# Nanobody substitutions against an EssD-like domain protein

The target was a Type VII secretion system protein EssD-like domain-containing protein from Rotaria sp. Silwood2.

Target sequence: MGLSGTVNGKEINKNLFYENANKLEVCHINNDAMGSIKEIYTEPNSKRVQYIYAVIHRRHLDTGSEVSKKCRKILKESYNYVEGDACGHIIARRLGGTGNDIKNLFPQNSQVNNTTYKSMEARVYNHVKSGTGCYTEMHVRLDYDDSNNHSTIEKRPYRIIYLIVFKDAHGQTIRIEADCEENPKSSPTDKLATENVVVLSVSEP

Starting nanobody, numbered sequentially along the chain: EVQLVESGGGLVQAGGSLRLSCVASGITIDGSTMAWYRQPPGNERDWVATIGVLKTEYADSVKGRFTVSRDNAKNTLYLQMNSLEPEDTATYYCWDDNHRIWGQGTLVTVSS

Here is the predicted structure of the unmutated complex.
């Protein structure tokens, strides 16, 4: 269980992934103003980030920025940060993700799921670097648990889901990958979930 | 050669309609963040609309009158312009932000 379904990387038929998007505000980002990030979808009231869409080209590789001191403070004070969390990038620094805008950052459990994210980052990086004009389209969904926070909105995602479309220089889809990063609030020994990966199944056209 | 080519511009009376086309070659527009801009005579290029992966946004001045759509099978972006006003007179440009390519523009003239 987790997210499962047919997603065509060339179609708008990503309904399972984007099930709440029509209720959201979108910020369209032009001219690489936030590096590889092209669209950010936020809730109207809380301004929580629900989705990020990025397009990673070779010019974006290794152009991201470290988390700024201002953003570290905001995460620690306003994002349900727990002791021991890192300040994590949603779109990786190596993939052109900024650390200077809170909308690309989240409180990240520093003890789990780093291997999954690093593997995904490397596959994207290597694809974009190895082929002239090759690029990726990265769809990111952040999931939140609202069941426990009656007086405040939860801004720490408990998991992040990635849907990644690998493209050649002409925009033809080569493959589609899905990955999930769990982000529990506790150490692995306290609240480790047994289900660590959600995979979307897609048919190639 | 990678390019975007706009067409469909022309002279139209106020209150009329036009549909602009932007045909891409050498790349696919599927999944691209794309936009329409316009440049009124003697002025800077102004944003008109952006079509993203899920949502399209419009400048306040065109909201309700203009509609952006795309046809991936034809590799074409459209701008349907209704209830045209003389203030809509401009050269209209297609922009593909993923590939960072401008079209050459198509002139729209709205007469009173």
């Amino acid at each position: 269980m987790g997210l499962s379904g047919t997603v065509n990387g060339k179609e708008i038929n990503k309904n399972l992934f984007y099930e709440n998007a029509n209720k959201l505000e979108v910020c369209h980002i032009n001219n690489d103003a936030m590096g590889s990030i092209k669209e950010i979808y936020t809730e109207p009231n809380s301004k929580r980030v629900q989705y990020i869409y990025a397009v990673i080209h070779r010019r974006h590789l290794d152009t991201g920025s470290e988390v700024s001191k201002k953003c570290r403070k905001i995460l620690k004070e306003s994002y349900n940060y727990v002791e021991g969390d890192a300040c994590g990038h949603i779109i990786a620094r190596r993939l052109g993700g900024t650390g200077n805008d809170i909308k690309n950052l989240f409180p990240q459990n520093s003890q789990v799921n780093n291997t999954t994210y690093k593997s995904m980052e490397a596959r994207v990086y290597n694809h974009v670097k190895s082929g002239t004009g090759c690029y990726t389209e990265m769809h990111v969904r952040l999931d939140y648990d609202d069941s426990n926070n009656h007086s405040t909105i939860e801004k720490r995602p408990y998991r992040i889901i990635y849907l990644i479309v690998f493209k050649d220089a002409h925009g033809q889809t080569i493959r589609i990958e899905a990955d999930c990063e769990e982000n529990p609030k506790s150490s692995p020994t306290d609240k480790l979930a047994t289900e660590n990966v959600v995979v979307l199944s897609v048919s190639e056209p | 050669e990678v390019q975007l080519v706009e067409s469909g511009g022309g002279l139209v009376q106020a209150g009329g309609s036009l549909r602009l086309s932007c045909v891409a070659s050498g790349i696919t527009i599927d999944g691209s963040t794309m936009a329409w801009y316009r440049q009124p005579p003697g002025n800077e290029r102004d944003w008109v609309a952006t079509i993203g992966v899920l949502k399209t946004e419009y400048a306040d001045s065109v909201k309700g009158r203009f509609t952006v759509s795309r046809d991936n099978a034809k590799n074409t972006l459209y701008l349907q312009m209704n209830s045209l006003e003389p203030e809509d007179t401009a050269t209209y440009y297609c922009w593909d932000d993923n590939h960072r390519i401008w079209g050459q523009g198509t002139l729209v003239t709205v007469s009173s």

Nobody measured binding here: every structure and outcome was a computer prediction.

## Step 1: D97Y/R100F

Once D97Y/R100F was made, the binder was predicted to grip the target far more loosely than the starting sequence did. In CDR3, D97 had formed a salt bridge with target K38 and touched N30 and N31, while R100 had paired with target D32. The aromatic variant could not be placed reliably, perhaps because both charge pairs were gone. It was dropped.

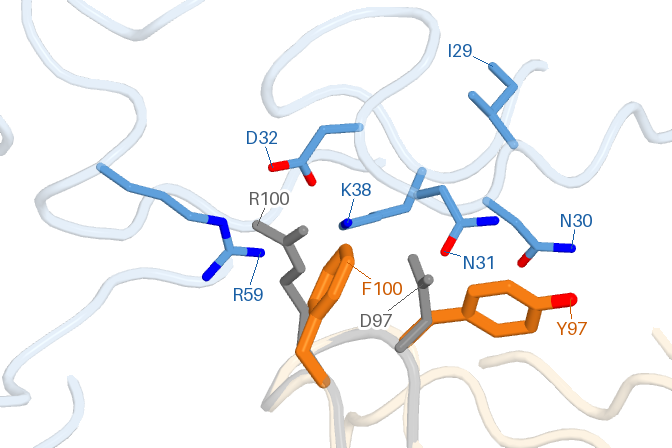
D97Y/R100F overlaid on the parent pose near target N30, D32, K38 and R59, with old side chains gray, new ones orange and target residues blue. Each close-up shows one of several predicted models, with close polar atoms joined by dashes; the description keeps to bonds found in a majority of the models.

## Step 2: G52L/H99F

Predicted binding after G52L/H99F was stronger. In CDR2, G52 had only grazed the target, whereas leucine rested against its V26, H28 and E39. In CDR3, F99 exchanged the histidine's hydrogen bond to target Y135 for packing against Y135 and H170.

Added nonpolar contact plausibly outweighed some packing lost at binder positions 50, 55 and 57, though neither substitution was tried alone. This became the parent sequence.

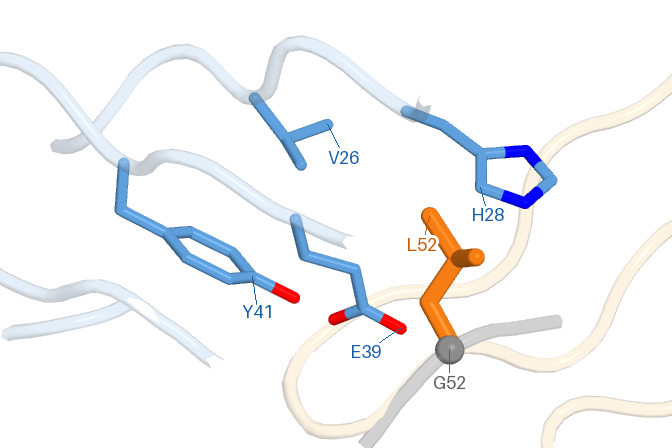
G52L beside target V26, H28, E39 and Y41.

## Step 3: S32N/L54I

All told, the S32N/L54I variant was predicted to bind no differently. Binder position 32, in CDR1, stayed marginal. In CDR2, isoleucine kept leucine's packing with target Y18, A21 and Y41 and its backbone bond to Y41, losing only Y51, as might be expected of a conservative swap. The parent sequence stayed.

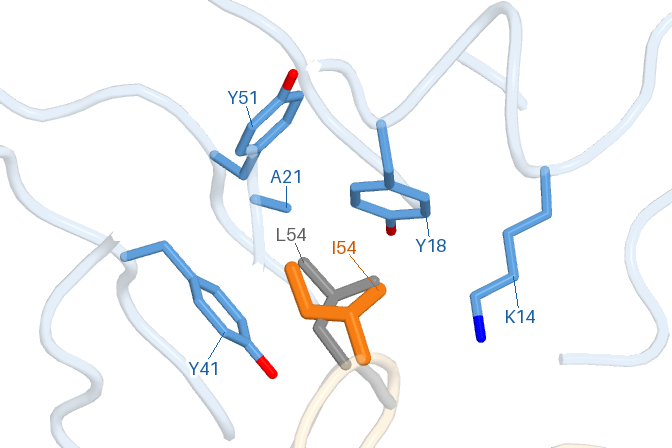
L54I among target Y18, A21, Y41 and Y51.

## Step 4: G31R/L52V

G31R/L52V, compared with the parent sequence, was predicted to reduce affinity sharply, and no dependable complex emerged. The backbone of G31, in CDR1, had bonded to target Y53, and arginine may have been too bulky there. Valine might also have fallen short of the target surface that L52 covered. The pair was discarded.

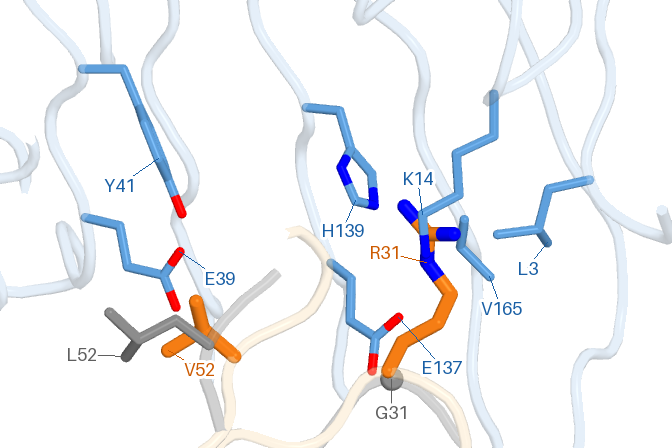
G31R/L52V overlaid on the parent pose near target E39, Y41, E137 and H139.

## Step 5: K55R

The likely effect of K55R was that binding got stronger. This CDR2 lysine had hydrogen-bonded to the backbone of target L24 and lain against V26. Arginine did the same, but also bonded to the backbone of A21 and leaned on Y41. Its broad guanidinium group can donate to several carbonyls at once, which probably explained the gain. K55R was carried forward.

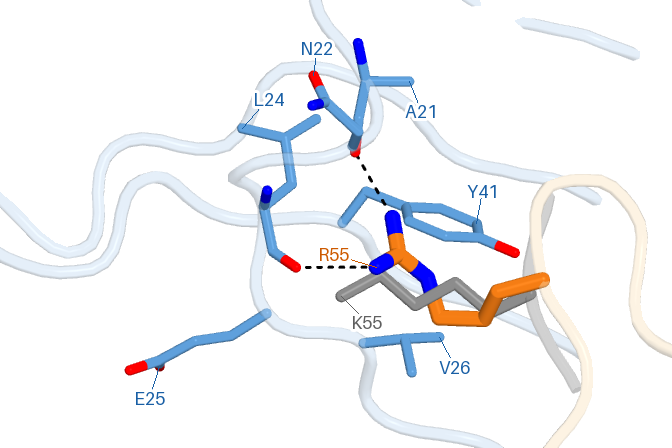
K55R with target A21, L24, V26 and Y41.

## Step 6: G26F

With G26F in place, the modelled binder held the target more loosely than the parent sequence did. This CDR1 position kept its backbone hydrogen bond to target H170, and the ring found no partner. The contacts did not explain the decline, and glycine stayed.

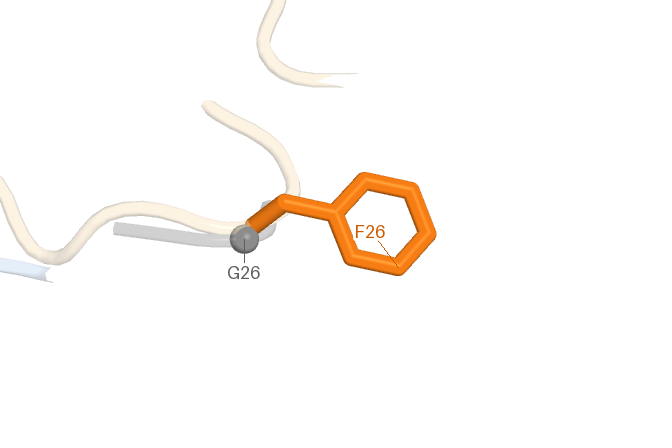
G26F, with no target residue close enough to draw.

## Step 7: L54A/R100T

Computed binding after L54A/R100T was weaker. Alanine kept the backbone bond to target Y41 and contact with Y18, but no longer reached A21. T100 had no lasting contact, giving up the salt bridge to target D32 and packing against R59. Binder R55 also lost its bond to target A21. Either shortened side chain could have been responsible, and neither was kept.

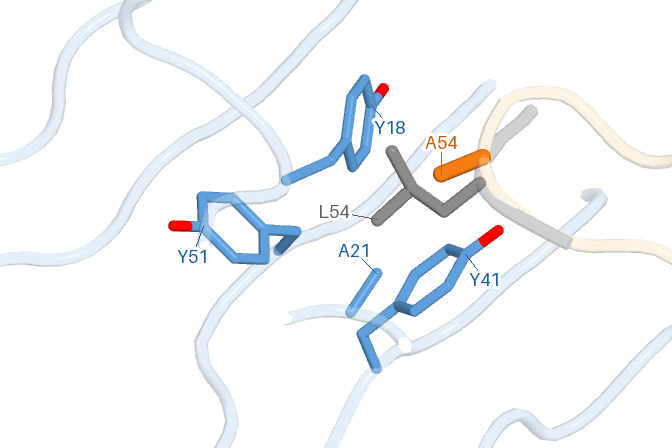
L54A near target Y18, A21 and Y41.

## Step 8: L54T/D97E

Overall, the L54T/D97E variant was predicted to bind more strongly. Threonine preserved leucine's packing and backbone bond while adding a further hydrogen bond to target Y41. D97 had by now only brushed target K38, whereas the longer glutamate bonded to H28 and lay against N30. The backbone of binder V53 also picked up target K14.

The new polar contacts seemed to outweigh losses at binder R55 and N98, although the credit could not be divided. Both substitutions entered the parent sequence.

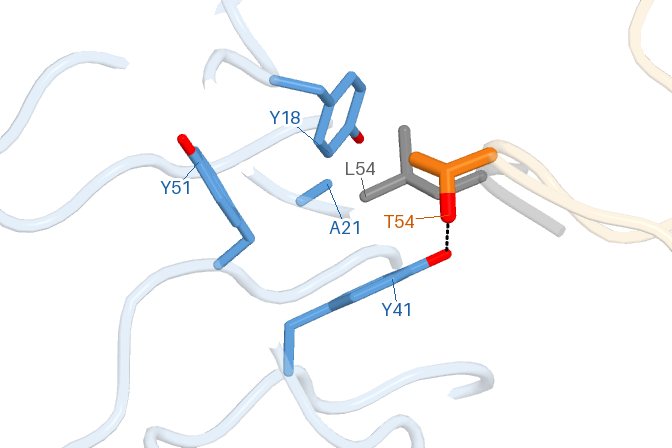
L54T beside target Y18, A21 and Y41.

## Step 9: D30Q

Relative to the parent sequence, D30Q was predicted to cut affinity drastically, leaving no trustworthy pose. D30, in CDR1, had bonded through its backbone to target K167 and sat near the like-charged E204. Removing that repulsion might have looked helpful, and the contacts did not explain the result. Aspartate may have supported the loop's shape, and it was retained.

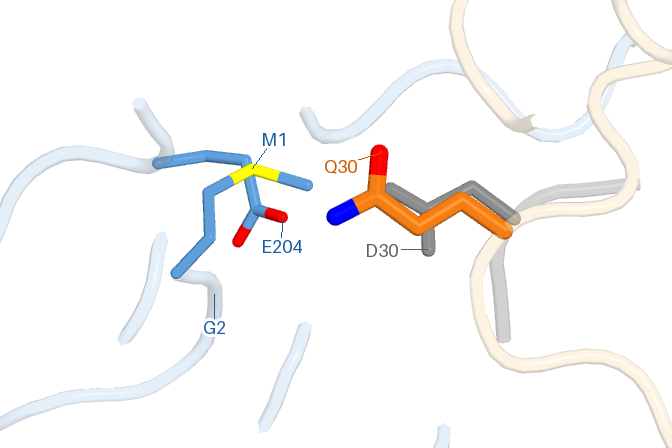
D30Q overlaid on the parent pose near target M1, G2 and E204.

## Step 10: E97S/N98K

The expected effect of E97S/N98K was that binding got much weaker. E97 had engaged target H28 and N30, while N98 had nestled against target V55 with its backbone bonded to H57. Neither replacement held a stable contact, and the binder adopted a different pose. This suggested that this stretch of CDR3 helped set the orientation. The variant was set aside.

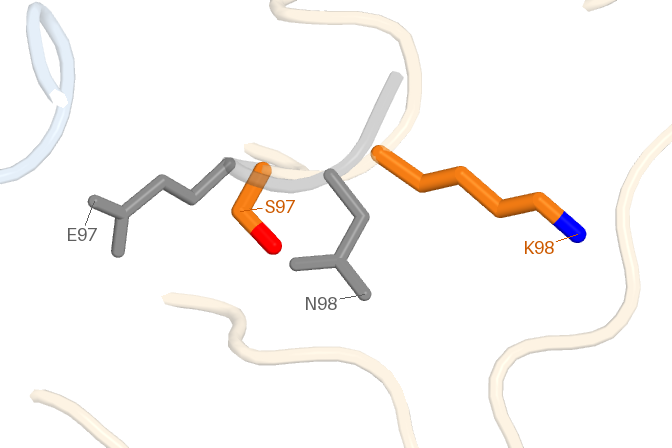
E97S/N98K with the earlier binder overlaid on the new pose and no target residue close enough to draw.

## Step 11: V53P/R55G

Once V53P/R55G was introduced, the predicted grip was far looser than that of the parent sequence, with no credible placement. V53, in CDR2, had sat among target Y18, E39, Y53 and H139, its backbone bonded to K14 and E39. Proline lacks a backbone NH, and glycine cannot reproduce arginine's bonds to target A21 and L24, so either could have unseated the loop. Both were rejected.

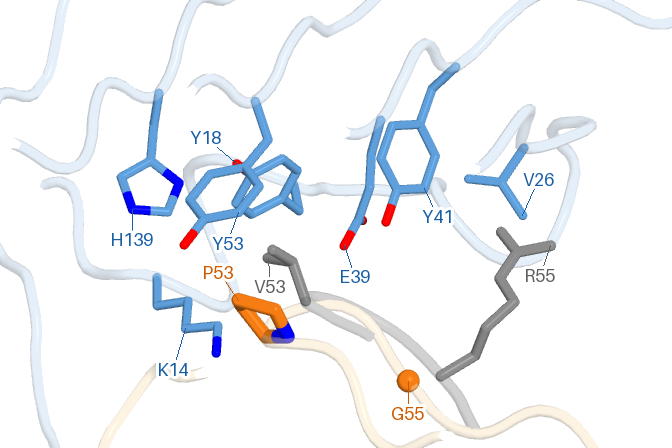
V53P/R55G overlaid on the parent pose near target Y18, V26, E39 and Y53.

## Step 12: R55L/R100Q

Modelled binding after R55L/R100Q was much weaker, and the pose was uncertain. Leucine's side chain could not donate hydrogen bonds to the backbone of target A21 and L24, and neutral glutamine could not form a salt bridge with target D32. Either loss might have mattered, and both arginines stayed.

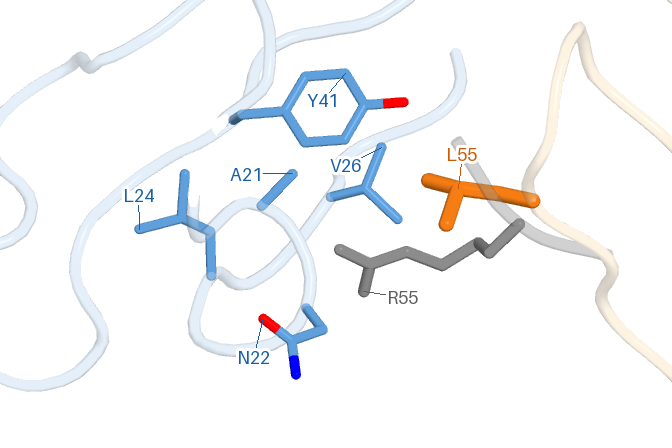
R55L overlaid on the parent pose near target A21, L24 and V26.

## Step 13: T54F

Taken as a whole, the T54F variant was predicted to bind more weakly. Phenylalanine still touched target Y18 and A21 and reached N22, but lost all of threonine's contact with Y41, including the backbone bond. The ring was probably too large to let the loop sit as before, so threonine remained.

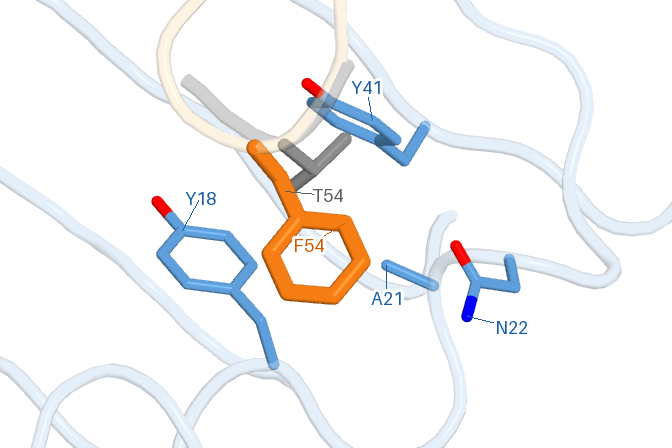
T54F among target Y18, A21, N22 and Y41.

## Step 14: T33N/T54K

T33N/T54K, set against the parent sequence, was predicted to lower affinity greatly, and no convincing complex formed. T33, in CDR1, had only skimmed target H28, E39 and Y53, while T54 had been closely engaged with Y41. A long, charged lysine may have suited that site poorly, though T33N could also have contributed. Neither was adopted.

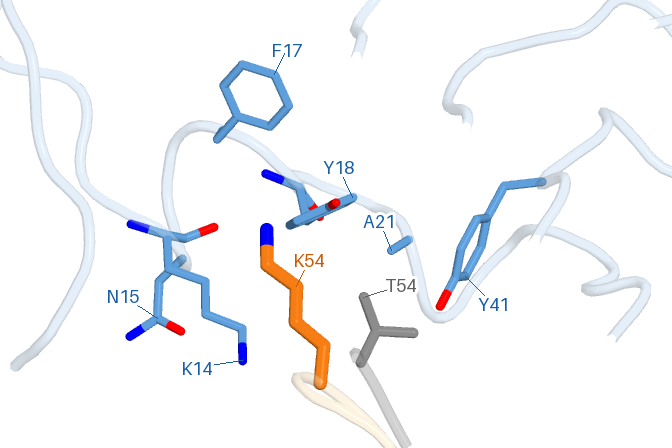
T54K overlaid on the parent pose near target K14, Y18, A21 and Y41.

## Step 15: R100F

The likely effect of R100F, this time alone, was that binding got far weaker. The ring lay against target M34 and R59, but the salt bridge to D32 disappeared. Binder D30 and V53 also lost their backbone bonds to target K167 and K14, and a new salt bridge from binder E97 to target K38 did not compensate. Pairing with D32 apparently mattered more than relieving repulsion from R59, so arginine stayed.

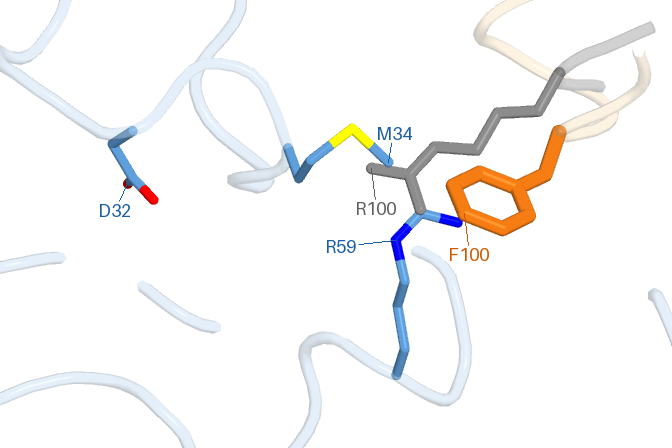
R100F with target D32, M34 and R59.

## Step 16: L52P/R100D

After L52P/R100D, the binder was expected to hold the target far more loosely than the parent sequence did, and its position could not be settled. Proline may have distorted CDR2 where leucine had covered target V26, H28 and E39. Aspartate would have put a negative charge where arginine had paired with target D32. The pair was discarded.

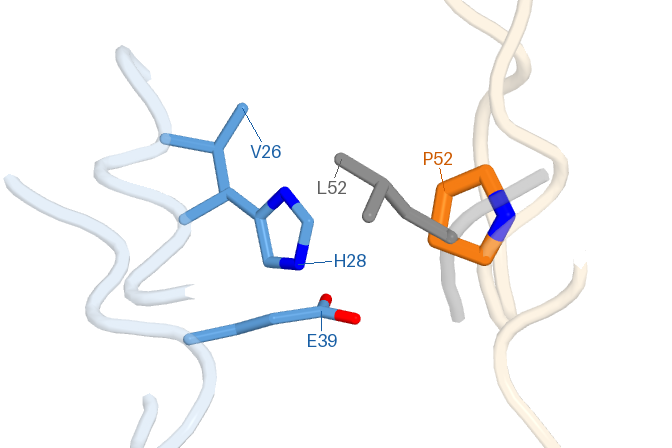
L52P overlaid on the parent pose near target V26, H28 and E39.

## Step 17: G26K

Predicted binding after G26K was about the same. Like glycine and phenylalanine, lysine contacted the target only through a backbone bond to H170. The position could therefore accept a side chain, though the contacts did not show why lysine fared better than phenylalanine. The parent sequence was unchanged.

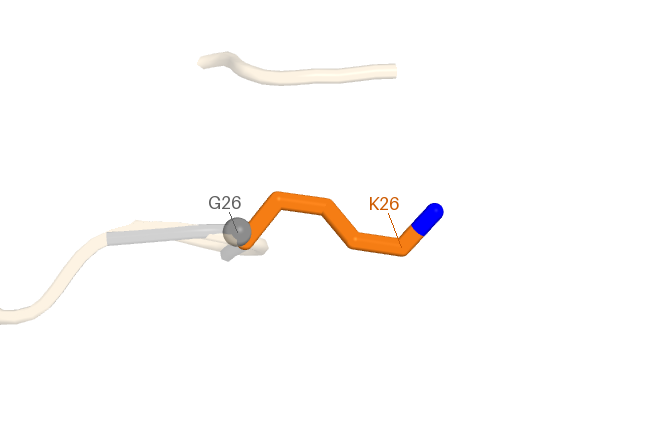
G26K, with no target residue near enough to show.

## Step 18: G31N/N98L

All told, the G31N/N98L variant was predicted to bind far more weakly, without a reliable pose. G31 had bonded to target Y53, and N98 had contacted target V55 and H57. Crowding at position 31 or lost polarity at 98 were both plausible causes, but neither position was ever changed alone. The variant was dropped.

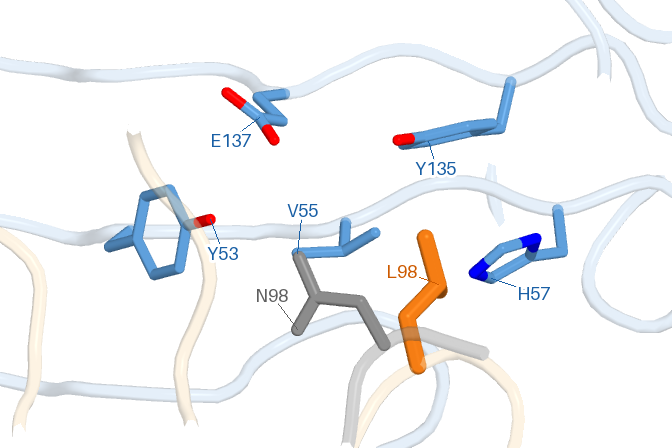
N98L overlaid on the parent pose near target Y53, V55, H57 and E137.

## The resulting design and what the target favored

The best design came from step 8 and carried G52L/L54T/K55R/D97E/H99F. It was predicted to bind far better than the starting nanobody, with a confidently modelled interface.

Final sequence: EVQLVESGGGLVQAGGSLRLSCVASGITIDGSTMAWYRQPPGNERDWVATILVTRTEYADSVKGRFTVSRDNAKNTLYLQMNSLEPEDTATYYCWDENFRIWGQGTLVTVSS

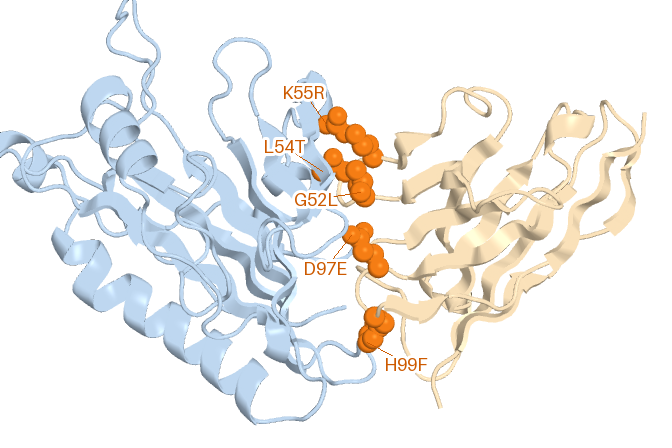
The final complex, with the target pale blue, the binder pale orange and side chains that differ from the start as orange spheres.

In CDR2, the predictions favored leucine at 52 over target V26, H28 and E39, with V53 retained for its packing and backbone bonds. Position 54 suited a modestly sized residue that preserved the backbone bond to target Y41, with threonine in the best design. At 55, arginine's bonds to the target backbone were preferred to lysine's.

In CDR3, they favored glutamate at 97 reaching target H28, N98 beside target V55 and H57, an aromatic ring at 99 against target Y135 and H170, and a positive charge at 100 for target D32. The support for L52, T54, E97 and F99 came from paired substitutions.

CDR1 contributed largely through backbone bonds to target Y53, K167 and H170, and the predictions favored leaving D30 and G31 alone. They argued against phenylalanine at binder positions 26, 54 and 100. Variants with proline in CDR2, or lacking either R55 or R100 once both were in place, also fared worse, though most of them carried a second substitution.